# A nanobody against a Bacillota phosphoesterase

The target was a phosphoesterase from Bacillota: MRIGIISDTHIHRHSERLIEFVNRYMENVDMIIHAGDFTSIEVVNVLMKYNNFIGVFGNNDNESIRSVLRDKEILRIMGYKIGIFHGHGEGKTTLERAYDKFKEDRVDIIIFGHSHQPLITTKNKTLMLNPGSPTYKRKGRWYSYILLELKEDGINVAIKFLNK

The starting nanobody, numbered sequentially along its chain, was: QVQLVESGGGLVQAGDSLRLACAASGITLNKYNVGWFRQAPGKEREYIARIAAYVDITYYADSVKGRYTISRDNAKNTAYLQMNSLKPEDTANYYCAAARRLKRGGAPSGWAYWGQGTQVTVSS

In silico complex, binder last:
Amino acid sequence: MRIGIISDTHIHRHSERLIEFVNRYMENVDMIIHAGDFTSIEVVNVLMKYNNFIGVFGNNDNESIRSVLRDKEILRIMGYKIGIFHGHGEGKTTLERAYDKFKEDRVDIIIFGHSHQPLITTKNKTLMLNPGSPTYKRKGRWYSYILLELKEDGINVAIKFLNK
Amino acid sequence: QVQLVESGGGLVQAGDSLRLACAASGITLNKYNVGWFRQAPGKEREYIARIAAYVDITYYADSVKGRYTISRDNAKNTAYLQMNSLKPEDTANYYCAAARRLKRGGAPSGWAYWGQGTQVTVSS
Repeated sequence: MRIGIISDTHIHRHSERLIEFVNRYMENVDMIIHAGDFTSIEVVNVLMKYNNFIGVFGNNDNESIRSVLRDKEILRIMGYKIGIFHGHGEGKTTLERAYDKFKEDRVDIIIFGHSHQPLITTKNKTLMLNPGSPTYKRKGRWYSYILLELKEDGINVAIKFLNK
Repeated sequence: QVQLVESGGGLVQAGDSLRLACAASGITLNKYNVGWFRQAPGKEREYIARIAAYVDITYYADSVKGRYTISRDNAKNTAYLQMNSLKPEDTANYYCAAARRLKRGGAPSGWAYWGQGTQVTVSS
């Protein structure tokens, strides 16, 4: 099962950039996960029409988005338990806040965003994934996203870096 | 050969309920996104509901939200559409469809397999 992971798209209106991104880079995925900061309800509505979209809201998402998404999700797919949380809040690092959100849940994989820093690492036997952003880079060098493949015998995961 | 067979259509009164079934052969339905579409006479096919592959994550069009429930029974390789509080405007031919991967869920061209349809008629 192939999962496209994005976050922090920060699209204020007009979803055409996101549709073009999905068509170009996520044509062969079975599911799209967005870890928050869409910033437009139009973007959420477009993604909701895809067959396998899952999203959580981030700190920059307004009440329209928060009325249709939750702040966290826990999924069970092919025997893997996957937590999704944006990583916003007070104190600690973004990674630590994302980890602590699921401390009681014994998840295998945590997908988060917020820092805009693409990352694959482990913490206490949990795989920690931050895709960065495919459409928004303030002072960063790269746009980015993650491709995650769940297999019966293991996991493939990769950060993809884009100039444009 | 892949087949999707809808059943459970018929003639009902406004306010009644119906449950449609979509039985699959030649594929394992759990590995596919299952969608329901409907087409009233002289109108374009409407995307009304979907259940995701592997997970019980659902989508509903605004026209049916709160009245329709999609589900899947993996042991029977069958998807269901429970339709409650039926209205004359719900009169249509109902199709199930399956896709492993989608570009967009709302466009009929994104679905690889289709049933033949089952008619639902809601009289006032």

All structures and binding effects described here were predicted by computation, not measured.

## CDR3 and CDR1 at the target's Asp30 and Asn52

The first variant carried Arg101Leu in CDR3. The arginine formed a salt bridge with target Asp30, hydrogen-bonded to the backbone of Asn28 and packed along Asn28 to Asp30, although it lay near the like-charged Arg2. Predicted binding was weaker, and no reliable pose emerged. Leucine could supply neither the charge nor the side-chain hydrogen bond, which probably explained the loss.

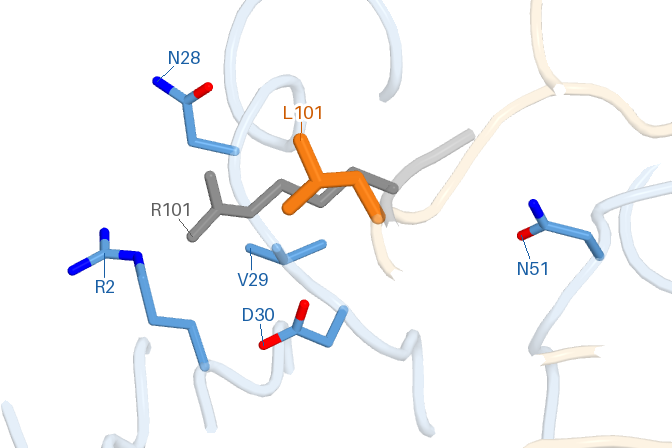
Arg101Leu near target Arg2, Asn28 and Asp30, with the old side chain gray, the new one orange and target residues blue. These views use one predicted model apiece and draw its polar contacts as dashes; only those that persist from model to model count as bonds in the text.

Asn33His, in CDR1, replaced an amide that hydrogen-bonded to target Asn52. This variant ranked lower than the starting design and could not be placed with confidence. Histidine can also form hydrogen bonds, so the size or geometry of its ring may have been the obstacle.

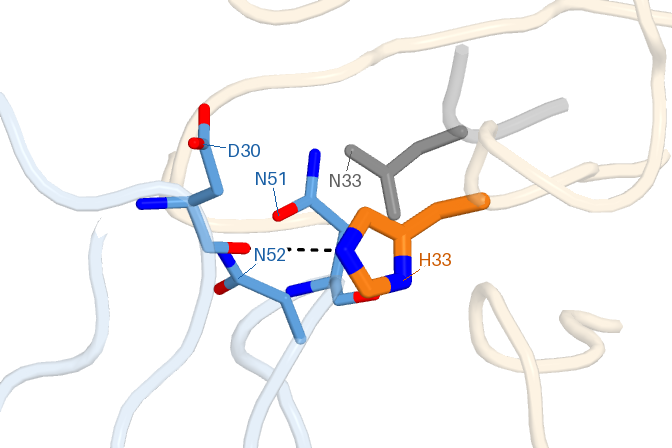
Asn33His beside target Asp30, Asn51 and Asn52.

Ala52Leu in CDR2 came with Arg101Lys. The alanine only grazed target Asn52, while the arginine paired with Asp30. Predicted binding was about unchanged, so the starting design remained the best so far. Leu52 reached target Ile54, and Lys101 kept the salt bridge, suggesting that another positive side chain could serve there.

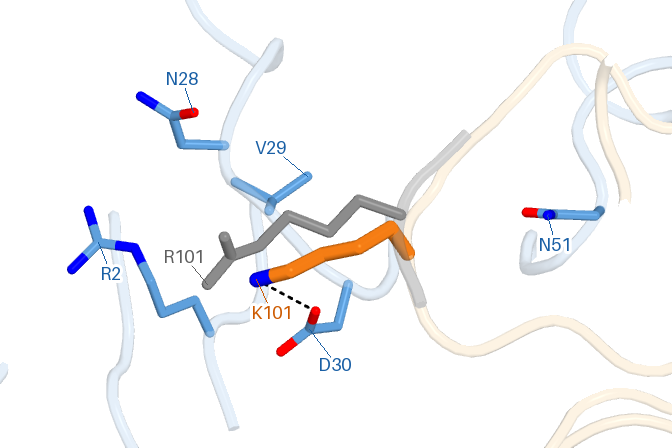
Arg101Lys with target Arg2, Asn28, Asp30 and Asn51.

## CDR3 and its neighbors around the target's Tyr50

Leu102Arg changed a CDR3 residue that packed against target Asn51. The predicted effect was negative, and the binder's position became uncertain. One plausible reason was that a charge fitted poorly near the target's nonpolar Val22, Val29 and Ile32.

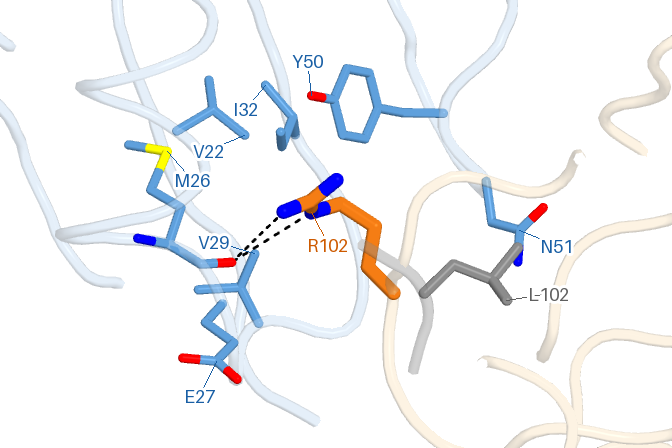
Leu102Arg near target Val22, Val29, Ile32, Tyr50 and Asn51.

Lys103Leu and Gly105Arg were tried together. The lysine rested on target Glu27 and hydrogen-bonded through its backbone to Tyr50, and the glycine made a backbone-to-backbone hydrogen bond with target Lys49. The pair ranked lower, with no dependable pose. Removing a positive charge near Glu27 could have hurt, as could adding a bulky one near Lys49.

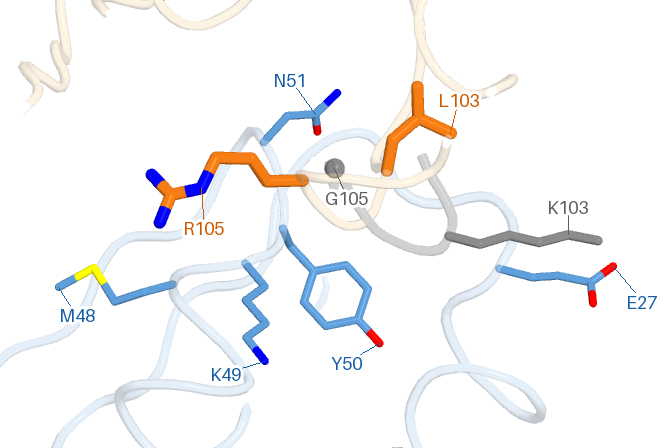
Lys103Leu and Gly105Arg with target Glu27, Lys49 and Tyr50.

Another variant combined Asn33Phe with Arg101Ser, replacing the partners of target Asn52 and Asp30, respectively. Predicted binding weakened, and the model settled on no convincing arrangement. Phenylalanine could not make the amide's hydrogen bond and serine could not form a salt bridge, so either might have been responsible.

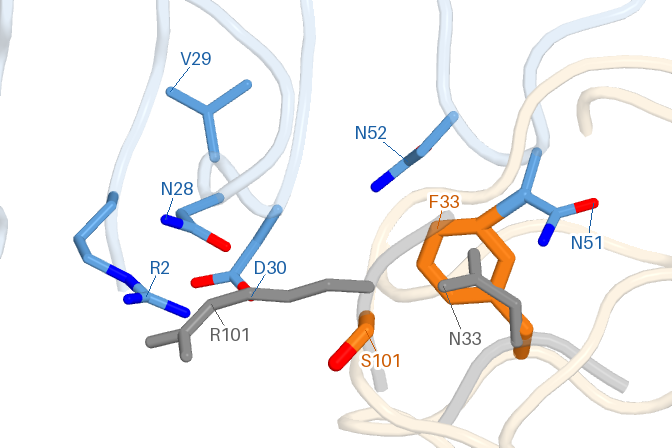
Asn33Phe and Arg101Ser near target Asn28, Asp30 and Asn52.

Arg104Ile altered the CDR3 residue lying against target Tyr50. The variant ranked level with the starting design and was not retained. Isoleucine packed on Tyr50 and also on target Ile19, without a net gain. The charge at position 104 therefore seemed dispensable.

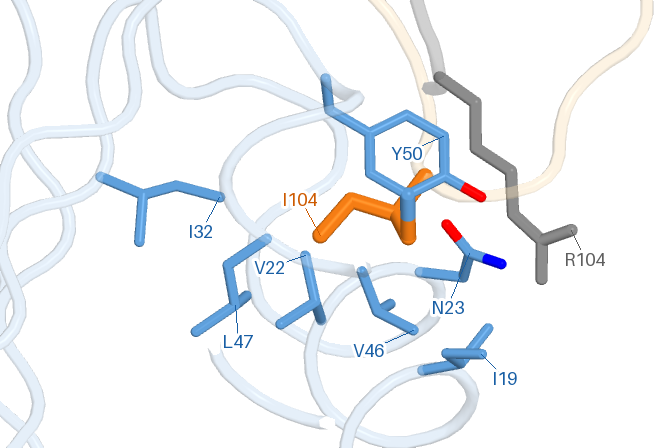
Arg104Ile beside target Ile19 and Tyr50.

Arg101Tyr put an aromatic ring in place of the arginine that bridged to target Asp30. The predicted effect was negative, and no trustworthy pose was found. Tyrosine offered bulk and a hydrogen-bonding hydroxyl, but apparently neither replaced a positive charge.

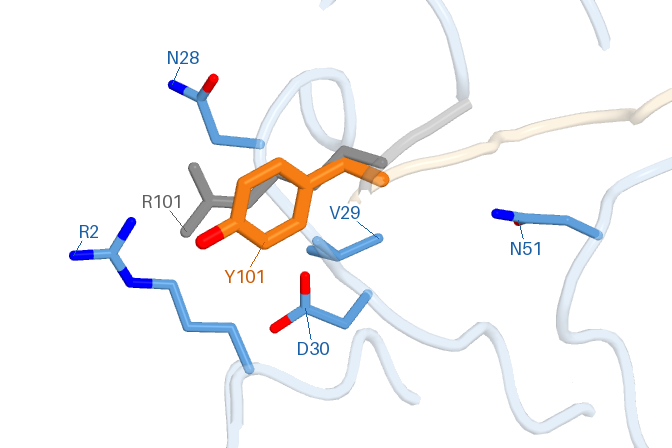
Arg101Tyr, overlaid on the earlier design's pose, with target Arg2, Asn28 and Asp30.

Ala53Ser in CDR2 was paired with Arg104Val. The alanine made only glancing contact with target Met1 and Asn52, and the arginine lay on Tyr50. The predicted effect was neutral, leaving the starting design in place. Ser53 added a hydrogen bond to Asn52, while Val104 and binder Leu102 both packed on Tyr50. The new bond may have done little more than replace one to water.

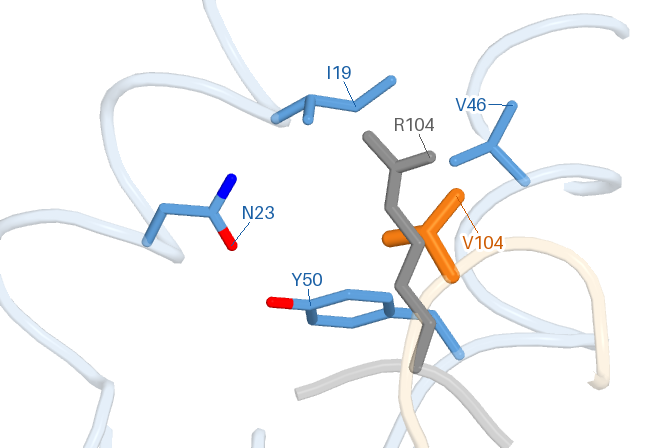
Arg104Val with target Ile19, Val46 and Tyr50.

Leu102Phe and Gly106Leu enlarged two CDR3 residues. The leucine had packed on target Asn51, and the glycine had just brushed Lys49. Predicted binding was stronger, and this became the best design so far. Phe102 only skimmed target Tyr50, Asn51 and Asn52, and Leu106 hardly met Lys49. Elsewhere, binder Tyr59 gained a hydrogen bond to the backbone of target Phe53, while Arg101 lost its packing on Val29. These contacts did not clearly explain the gain.

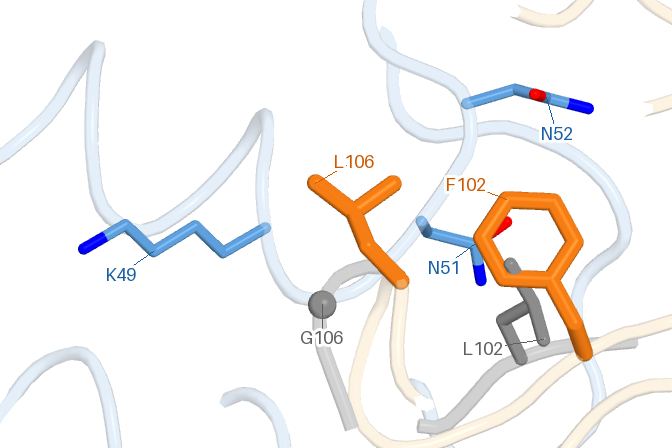
Leu102Phe and Gly106Leu near target Lys49, Asn51 and Asn52.

## CDR2 on the target's strands, with CDR3 alongside

On this new background, Val55Tyr and Tyr59Met changed CDR2. The valine packed on Ile77 in a target strand, and the tyrosine held the hydrogen bond to the Phe53 backbone. The variant ranked far lower and had no credible pose. Tyr55 may have been too large, and Met59 lacked a hydroxyl for that bond, but their effects could not be separated.

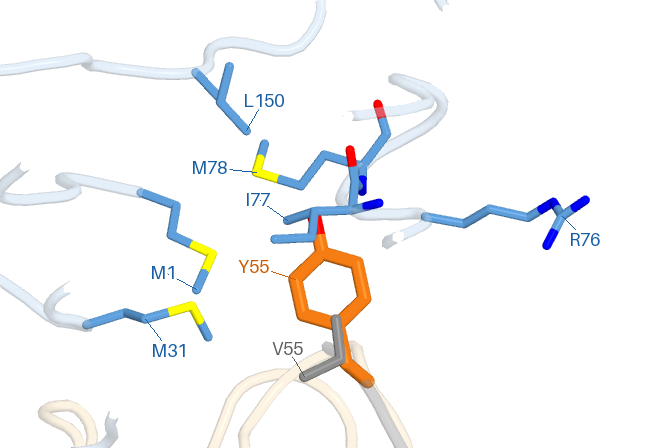
Val55Tyr, overlaid on the earlier design's pose, with target Met1, Met31, Ile77 and Met78.

Arg101Lys was then combined with Phe102Leu. The arginine still engaged target Asn28 and Asp30, and the phenylalanine lightly touched Tyr50 to Asn52. Predicted binding stayed about the same, and neither substitution was kept. Lys101 preserved the salt bridge and the hydrogen bond to Asn28, Leu102 made similarly faint contacts, and Leu106 now packed on target Lys49. Since leucine could return at 102 without evident cost, the earlier gain could not simply be credited to phenylalanine.

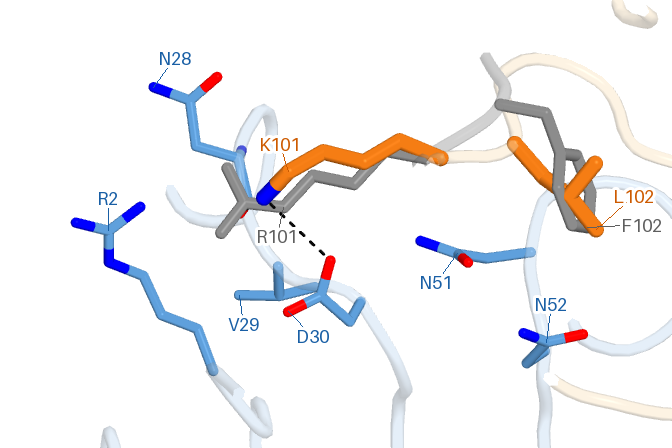
Arg101Lys and Phe102Leu with target Asn28, Asp30, Asn51 and Asn52.

Arg101Lys was also tried with Arg104Tyr. Arg101 paired with target Asp30, whereas Arg104 by then scarcely reached Lys49 and Tyr50. Here the predicted effect was negative. Tyr104 packed on Lys49 and Tyr50, but Lys101 lost the salt bridge and merely grazed target Asn51. Because lysine had been tolerated when it held Asp30, the ring at 104 may have shifted the loop and broken that pairing.

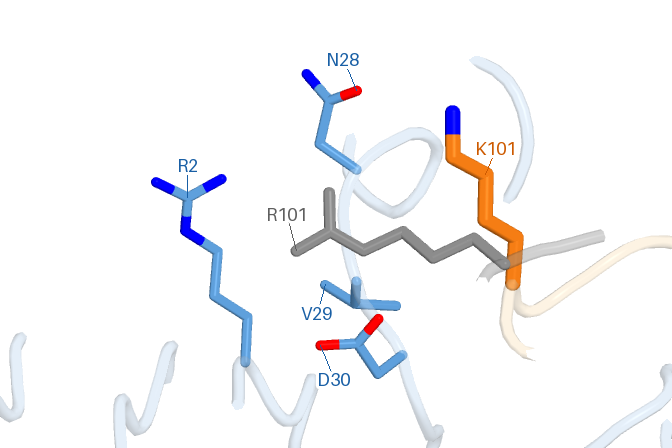
Arg101Lys beside target Arg2, Asn28, Val29 and Asp30.

Ile57Leu in CDR2 accompanied Arg104Pro. The isoleucine packed on Ile54 in a target strand, and the arginine had little contact with Lys49 or Tyr50. Predicted binding was much stronger, and both substitutions entered the best design so far. Leu57 kept the Ile54 contact and Pro104 packed on Tyr50. Binder Arg50 gained hydrogen bonds to the backbones of target Met48 and Tyr50, and binder Asn33 packed on Asn51. Proline may have stiffened CDR3 in a suitable shape, though neither substitution was tested alone.

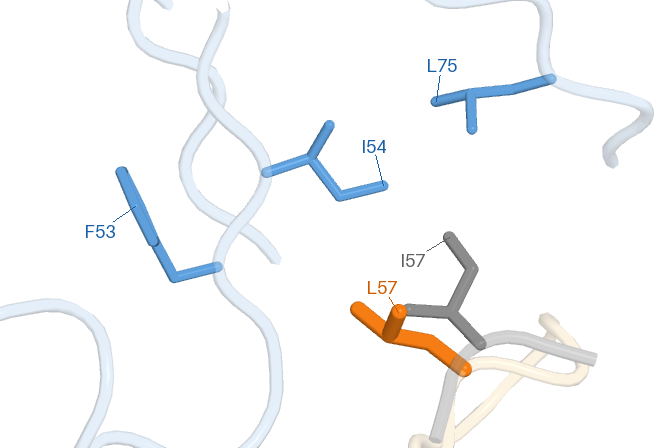
Ile57Leu with target Phe53, Ile54 and Leu75.

Arg50Ser in CDR2 was made together with Gly105Ala. The arginine supplied those hydrogen bonds to target Met48 and Tyr50, and the glycine bonded to the Lys49 backbone. The variant ranked about equal to the best design so far and was not adopted. Ser50 had no lasting target contact. Ala105 kept the backbone bond and packed on target Asn51, while Phe102 gained contact with Asp30. Either the arginine's bonds mattered little or the new packing offset their loss.

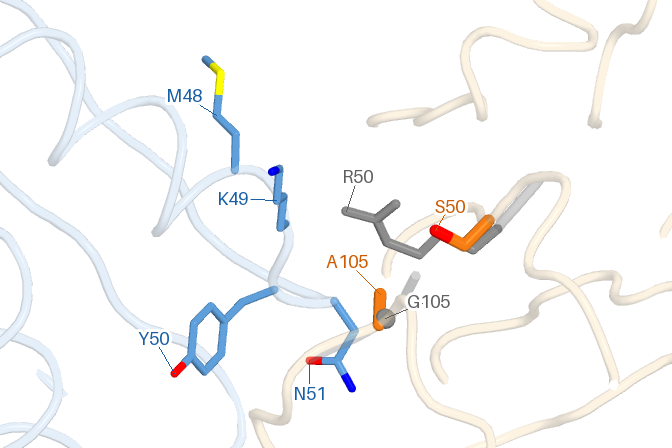
Arg50Ser and Gly105Ala near target Met48, Lys49, Tyr50 and Asn51.

Leu57Phe was paired with Lys103Leu. Leu57 sat on target Ile54, and Lys103 now hydrogen-bonded through its backbone to target Asn51. The predicted effect was strongly negative, and the complex could not be modelled with confidence. The ring may have crowded the strand. Leu103 had also appeared in an earlier lower-ranked pair, which cast suspicion on it without isolating its effect.

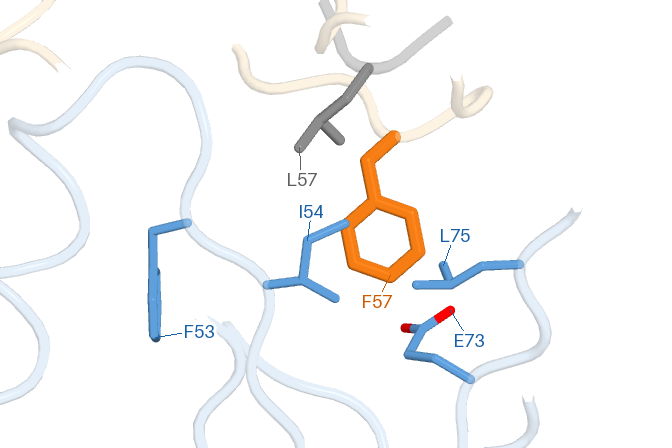
Leu57Phe beside target Phe53, Ile54 and Leu75.

Val55Ile added one carbon to a side chain that packed on target Met31 and Ile77. This variant ranked higher and became the best design so far. Ile55 touched the same residues, while binder Arg50 gained a hydrogen bond to target Asn51, and Arg101 regained contact with Val29 and again lay near Arg2. Isoleucine probably filled this nonpolar patch more snugly than valine, without the bulk of tyrosine.

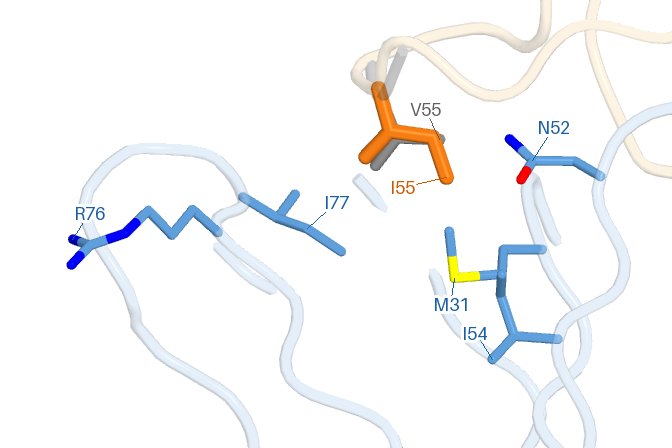
Val55Ile with target Met31, Ile54 and Ile77.

## The interface as a whole

The best design overall carried Val55Ile, Ile57Leu, Leu102Phe, Arg104Pro and Gly106Leu. It ranked far higher than the start, and its interface was modelled with confidence.

Its sequence was: QVQLVESGGGLVQAGDSLRLACAASGITLNKYNVGWFRQAPGKEREYIARIAAYIDLTYYADSVKGRYTISRDNAKNTAYLQMNSLKPEDTANYYCAAARRFKPGLAPSGWAYWGQGTQVTVSS

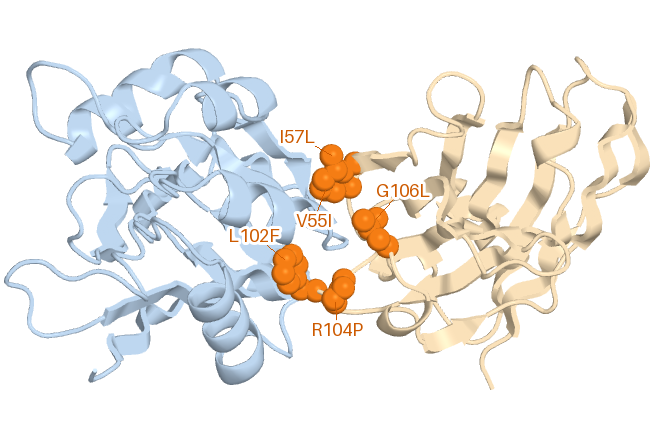
The final complex, with the target pale blue, the binder pale orange and side chains that differ from the start shown as orange spheres.

The predictions favored a positive side chain at binder position 101 that could reach target Asp30, with arginine holding that bridge more consistently than lysine. At 102 they favored a hydrophobic residue. In the final model, Phe102 nestled among target Val22, Val29, Met31, Ile32, Tyr50 and Phe53, and its backbone bonded to Val29.

The rest of CDR3 followed the target from Lys49 to Asn51, with backbone hydrogen bonds from Lys103 and Gly105. The favored pattern was lysine at 103, a compact nonpolar residue on Tyr50 at 104 (proline in the best design), glycine or alanine at 105, and leucine against Lys49 at 106. In CDR2, the predictions favored medium-sized aliphatic side chains: isoleucine at 55 against target Met31 and Ile77, and leucine or isoleucine at 57 near target Ile54. Binder Asn33 was best left in place, whereas Arg50 appeared replaceable, at least alongside Ala105.

The clearest things to avoid were an uncharged residue at 101, arginine at 102 and histidine at 33. Aromatic rings at 33, 55, 57 and 104, leucine at 103, arginine at 105 and methionine at 59 also accompanied weaker predicted binding, but only in paired substitutions, so those warnings were less certain.